# Nanobody design against a Marinobacter DUF3846 domain-containing protein

Target, a DUF3846 domain-containing protein from Marinobacter (possibly a single domain of it): MTNPERTAILIDPAKRTVTEVPYDGTSARFKELTGSERMEATPVINAGPGGRLDEEGFYIEGENLFEGYQYDDSILYDGDALFEHFSFFRFPLYPELVAGPVLIAGVDQDGKSCAPGITAADLQKHITWLGMSPA

Starting nanobody, numbered sequentially rather than by an antibody scheme: QVQLQESGGGLVQSGGSLRLSCAASRNVSGFDGFGWYRQAPGNQRELVASILSGGSTRYVDSVKGRFTISRDIAENTVYLQMNSLNPEDTAVYYCKGILLENLVVSEYWGKGTQVTVSS

The predicted pose of the binder on its target:
Amino acid sequence: MTNPERTAILIDPAKRTVTEVPYDGTSARFKELTGSERMEATPVINAGPGGRLDEEGFYIEGENLFEGYQYDDSILYDGDALFEHFSFFRFPLYPELVAGPVLIAGVDQDGKSCAPGITAADLQKHITWLGMSPA
Amino acid sequence: QVQLQESGGGLVQSGGSLRLSCAASRNVSGFDGFGWYRQAPGNQRELVASILSGGSTRYVDSVKGRFTISRDIAENTVYLQMNSLNPEDTAVYYCKGILLENLVVSEYWGKGTQVTVSS
């Protein structure tokens, strides 16, 4: 039986895991799940494998790896993470390097958080995990 | 190989302005992000402003509206424009660059430039 409870996908580069988790849409729950001190959101985009920006900052659309996916979900993240974390990843839903844990969540017709249109299993197949060079 | 060098620090009166420069030995558009940090005596080094490869910027609350981070691809330099300086801004300022290359993320630091704001 499907539980109507809301979910999101947690990507945790320190643990190298991609998991579906209960998520109520609040910043408090986001901070609990990720250990972050702040929350921001940006829409996913079709960045294909290894997503990239050109030298002027415009994204170059990649290969669409997710047939039927509408690219209407959001990435919930800490805006200072690139400068505060030592674990990173790249994935086809965003064209820049991502640092630290994030949530992928959808938005329903009422503007509330809901399950994204992609599964953790499918997303995990296309994540490149990255670490910081030793000092 | 990768080098960052800050300049533009100095002594300035309260209310004054300075512009810090961070010259990079590599194309600045190739970095994943740059941050300006500062460290006053007895304190931990803290991030005050950052710019990501897509151009988005962030600032800590104590400098919002007074400091502006930017980059100039033609001059291969990242800037920190500091206006309305006060004595609490006195610190050594450091530039940090984050670069993904060959599937490895590296950080690079400049040597720092002193900013002193007199009352």

All structures and binding outcomes here are computed predictions, not measurements.

## Around target Asp80 and Phe83

Trial 1 makes R58Y/V104R in the starting design, the first template. The takeaway is that predicted binding deteriorates sharply. In the template, CDR2's Arg58 forms salt bridges with target Glu40 and Asp80 and hydrogen-bonds to the backbone of target Gly79, despite the like charge of target Arg38 nearby. CDR3's Val104 rests against target Ser133. Tyrosine cannot form those salt bridges, which may explain the loss, but the variant has no reliable docked position and either substitution could be responsible.

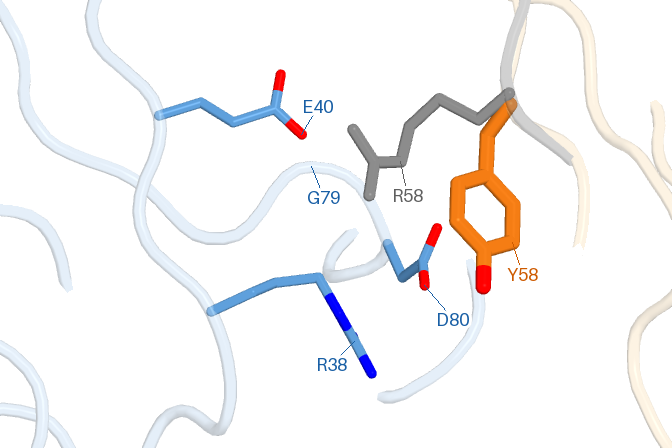
R58Y laid onto the template's pose near target Arg38, Glu40, Gly79 and Asp80, with the old side chain gray, the new one orange and target residues blue. These views use one predicted model apiece and draw its polar contacts as dashes; the text counts only contacts that most of the models share.

Trial 2 is F34Y, and its predicted effect on binding is a large reduction. Phe34, in CDR1, only grazes target Phe83, yet with tyrosine there the complex cannot be placed with confidence. The added hydroxyl may lack room or a polar partner, though the contacts do not show the cause.

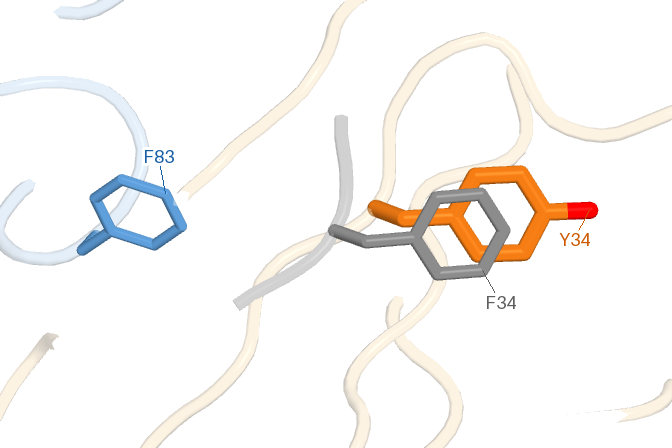
F34Y beside target Phe83.

Trial 3, D32F/K96W, seems from the prediction to hurt binding badly. CDR1's Asp32 lies against target Leu97, and Lys96, at the base of CDR3, just reaches target Phe83. Both become large, uncharged aromatics, and no dependable binding pose emerges. Crowding is plausible, but the two effects cannot be separated.

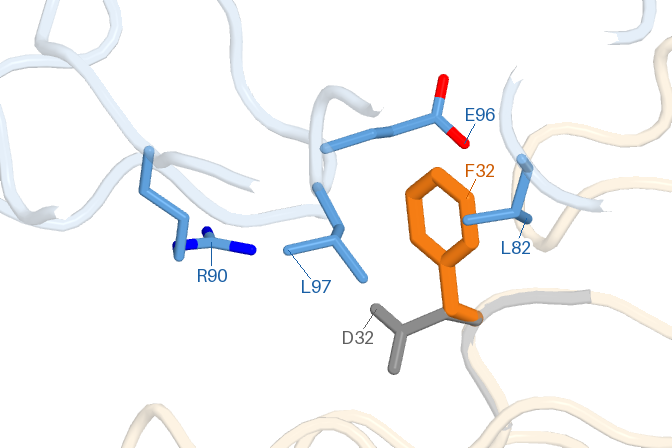
D32F laid onto the template's pose near target Leu82, Arg90, Glu96 and Leu97.

In trial 4, the S50T variant's affinity is estimated to be far lower than the template's. Ser50, in CDR2, sits against the ring of target Phe83. Threonine adds only a methyl group, but the modelled docking becomes uncertain, which suggests little spare room here.

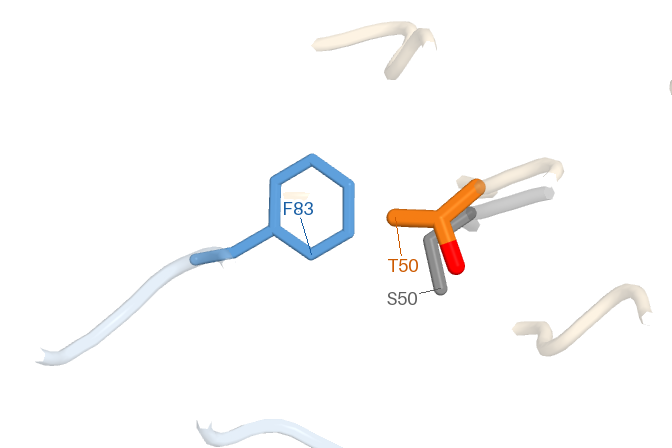
S50T beside target Phe83.

## CDR3 and the neighboring loops

The takeaway for trial 5, S106M, is that modelled binding deteriorates. CDR3's Ser106 skims target Met132 and Ser133, whereas methionine packs against Ser133. Closer contact is evidently not enough, and the contacts leave the decline unexplained.

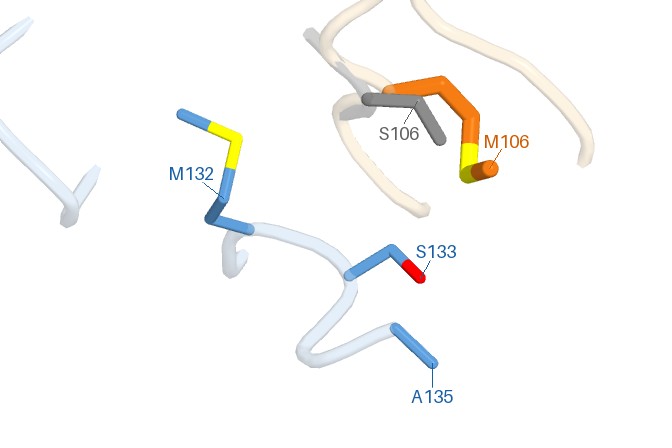
S106M near target Met132, Ser133 and Ala135.

Trial 6 is F34L, whose computed effect on binding is neutral. Leucine brushes target Phe83 as lightly as phenylalanine does. Taken with F34Y, this suggests that binder position 34 needs no aromatic ring, and tolerates a smaller hydrophobic group better than a longer, polar-tipped one. The template keeps Phe34.

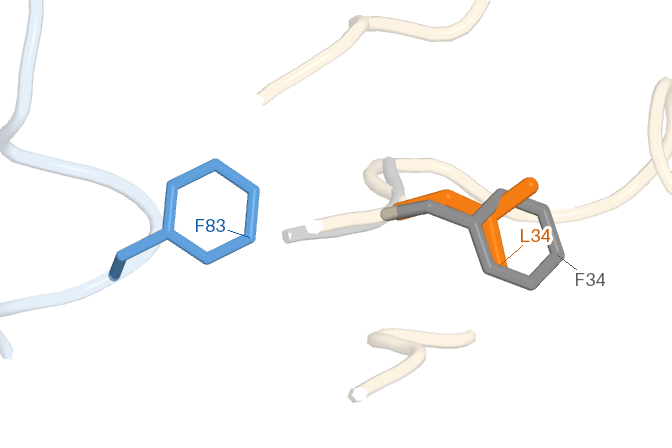
F34L beside target Phe83.

Trial 7, G54R/L103Y, looks helpful to binding in the prediction. In CDR2, Gly54 offers target Glu96 only a backbone hydrogen bond, while arginine lies along that residue and forms a salt bridge with it. In CDR3, Leu103 contacts target Leu130, and the broader tyrosine covers target Thr128 as well. Charge pairing and wider packing could each contribute, and neither is tested alone. This variant becomes the template.

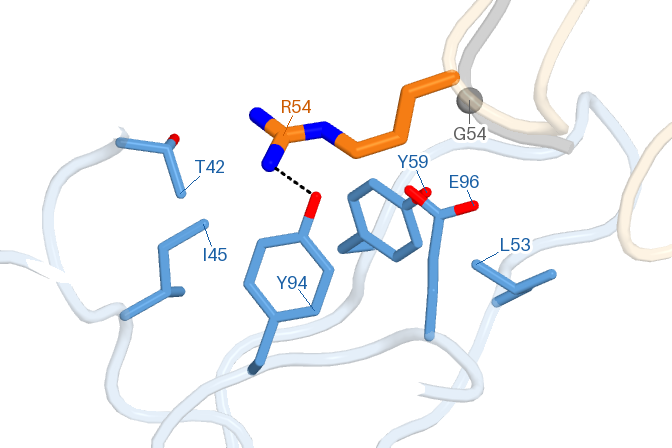
G54R with target Glu96 and nearby residues, including Leu53, Tyr59 and Tyr94.

In trial 8, the G33A variant's estimated affinity is close to the template's. CDR1's Gly33 is at the edge of contact with target Leu82 and Phe83, and alanine's methyl group settles against Phe83. Elsewhere, binder Asp32 gains a salt bridge with target Arg90, while binder Leu100 loses contact with target Leu97. These shifts may offset one another, and Gly33 stays.

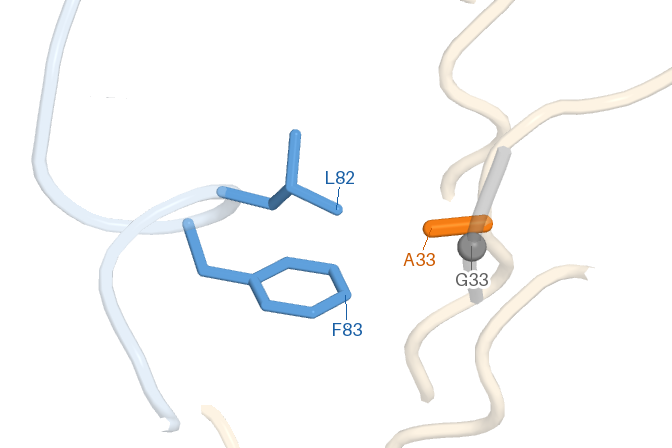
G33A near target Leu82 and Phe83.

For trial 9, E107L, the takeaway is that predicted binding improves. CDR3's Glu107 holds a charged side chain against the nonpolar target Met132. Leucine keeps that contact and adds target Phe86, so it probably suits this hydrophobic patch better.

The surroundings adjust too. Binder Lys96 and Tyr103 gain hydrogen bonds to the backbone of target Phe83 and Gly131 respectively, and binder Arg54 meets target Leu53. Binder Leu52, Leu100 and Val105 lose their respective packing with target Leu82, Leu97 and Met132. E107L joins the template.

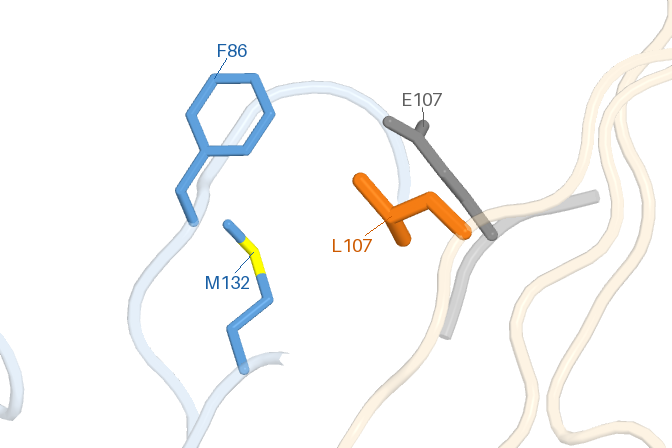
E107L with target Phe86 and Met132.

## The target's Glu96 loop and Leu130

Trial 10 is L52R, and its expected effect on binding is an improvement. CDR2's Leu52 packs against target Phe83. Arginine instead runs along target Leu82 and Glu96 and forms a salt bridge with Glu96, while binder Arg54 trades its own bridge to that residue for a backbone hydrogen bond. Arginine likely fits because its long stem supplies packing and its tip meets the acid. L52R is carried forward.

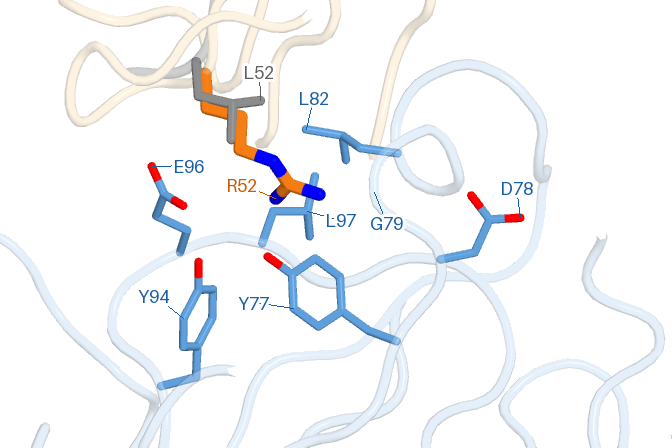
L52R among target residues including Tyr77, Leu82, Tyr94 and Glu96.

Trial 11, Y103W, appears binding-neutral in the model. Tryptophan covers the same target residues as tyrosine, Thr128 and Leu130. The larger ring seems to find nothing more to use, and the tyrosine hydroxyl seems dispensable. The template keeps Tyr103.

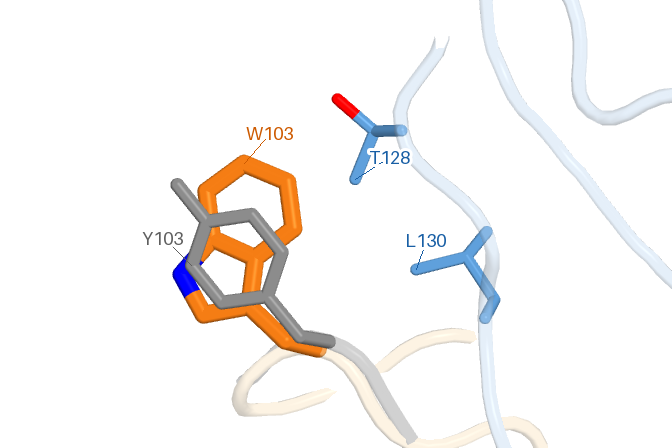
Y103W against target Thr128 and Leu130.

In trial 12, the S53M variant's affinity is estimated to be about the same as the template's. CDR2's Ser53 hydrogen-bonds to target Glu96 through both backbone and side chain. Methionine gives this up and makes only glancing contact with target Arg52 and Glu96. The serine's bonds may matter little because its neighbors already engage Glu96. Ser53 stays.

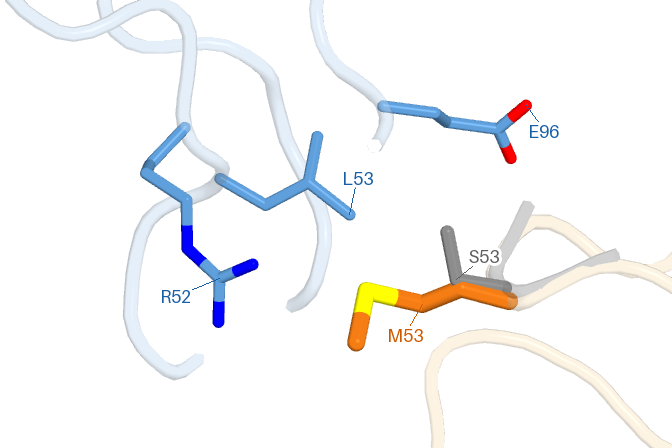
S53M near target Arg52, Leu53 and Glu96.

The takeaway for trial 13, D32T/R52T, is that computed binding deteriorates severely. In the current template, binder Asp32 forms a salt bridge with target Arg90. Threonine loses it, though it packs against target Leu82 and Leu97. At binder position 52, threonine hardly reaches target Leu82 and Glu96, so arginine's packing and salt bridge both go. Binder Arg54 resumes its bridge to Glu96, apparently without making up the difference. The lost charge pairs are a likely cause, but the trial cannot divide the cost between the substitutions.

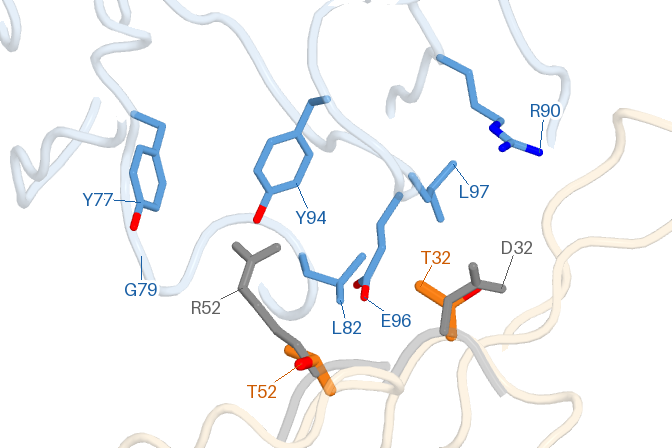
D32T/R52T near target residues including Leu82, Arg90, Glu96 and Leu97.

Trial 14 is L100T, with a neutral predicted effect on binding. CDR3's Leu100 contacts target Arg90 and Leu130, and the shorter threonine keeps only Leu130. The packing against Arg90 therefore seems to contribute little. Leu100 remains in the template.

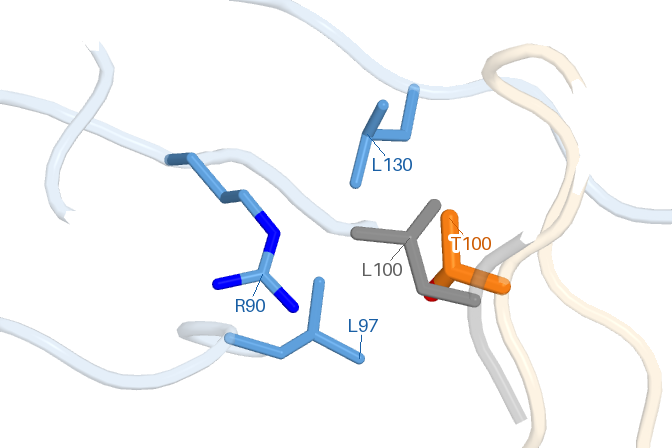
L100T near target Arg90, Leu97 and Leu130.

## The CDR2 face

Trial 15, S53V, seems to leave modelled binding unchanged. Valine replaces serine's hydrogen bonding to target Glu96 with packing against target Leu53 and Glu96. Binder Arg54 switches from a backbone hydrogen bond to a salt bridge with Glu96. As with methionine, the loop appears to manage without the serine, and the template is unchanged.

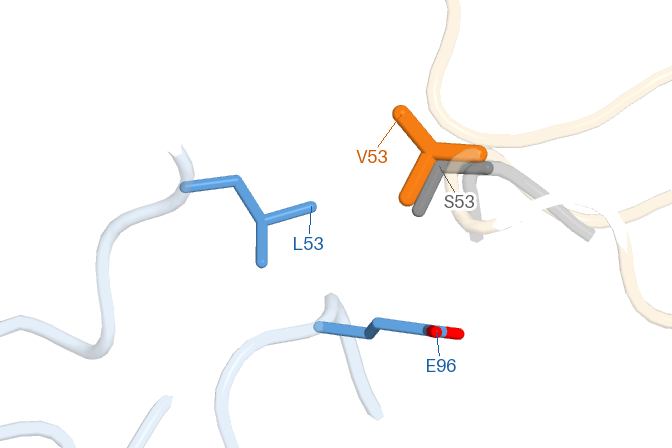
S53V against target Leu53 and Glu96.

In trial 16, the S50D variant's affinity is estimated to be much lower than the template's. Aspartate still sits against target Phe83, putting a negative charge beside a nonpolar ring. Binder Arg52 gives up packing with target Glu96, contacting target Phe83 and the Gly79 backbone instead, and framework Leu47 loses contact with target Asp80. Since threonine also fares badly, the likely constraint is size, with charge a possible further penalty. Ser50 is retained.

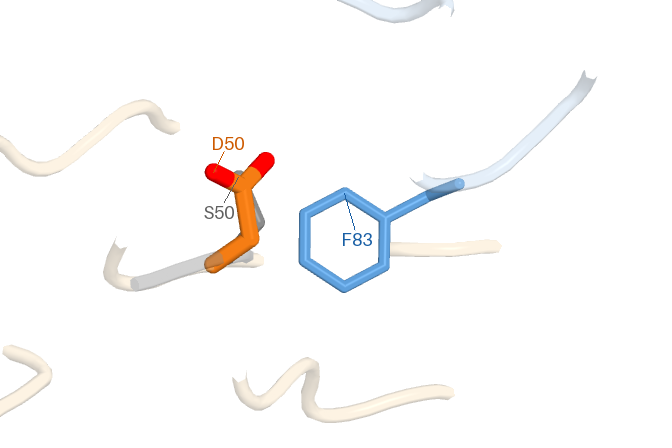
S50D beside target Phe83.

## What the target favors

The best design overall carries L52R/G54R/L103Y/E107L. It is predicted to bind far better than the starting nanobody, with a confidently modelled interface.

Final sequence: QVQLQESGGGLVQSGGSLRLSCAASRNVSGFDGFGWYRQAPGNQRELVASIRSRGSTRYVDSVKGRFTISRDIAENTVYLQMNSLNPEDTAVYYCKGILLENYVVSLYWGKGTQVTVSS

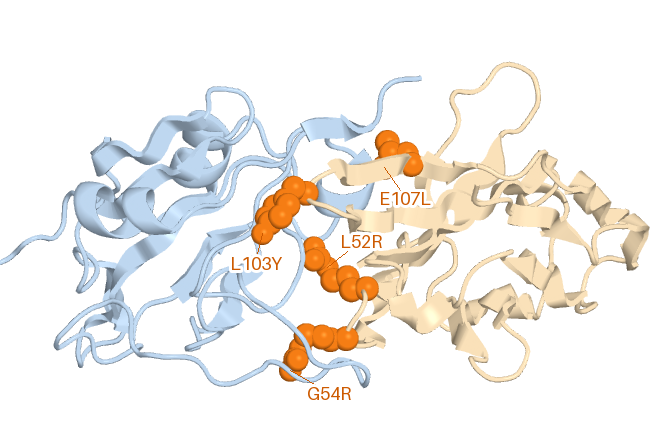
The final complex, with the target pale blue, the binder pale orange and side chains that differ from the start as orange spheres.

The predictions favor a close fit around target Leu82 and Phe83. Binder Leu47, Ser50 and Ile98 pack against Phe83, while Tyr37 and Lys96 hydrogen-bond to its backbone. Position 50 does best with a small, neutral serine, and position 34 with phenylalanine or leucine. Threonine or aspartate at 50 and tyrosine at 34 are best avoided.

Around this center, the models favor complementary charges. Binder Arg52 pairs with target Glu96, supported by Arg54, whose benefit is seen only together with Tyr103. Binder Arg58 pairs with target Glu40 and Asp80, and binder Asp32 with target Arg90. Keeping those two is prudent, although the evidence comes only from double substitutions.

Along CDR3, the predictions favor hydrophobic packing, beside the backbone pairing of Val105 with target Gly131 and Ser133. Leucine outperforms glutamate at binder position 107, facing target Phe86 and Met132, and tyrosine or tryptophan serves at 103, over target Thr128 and Leu130. Methionine at 106 is disfavored. Binder positions 33, 53 and 100 tolerate the substitutions tried, with no predicted gain.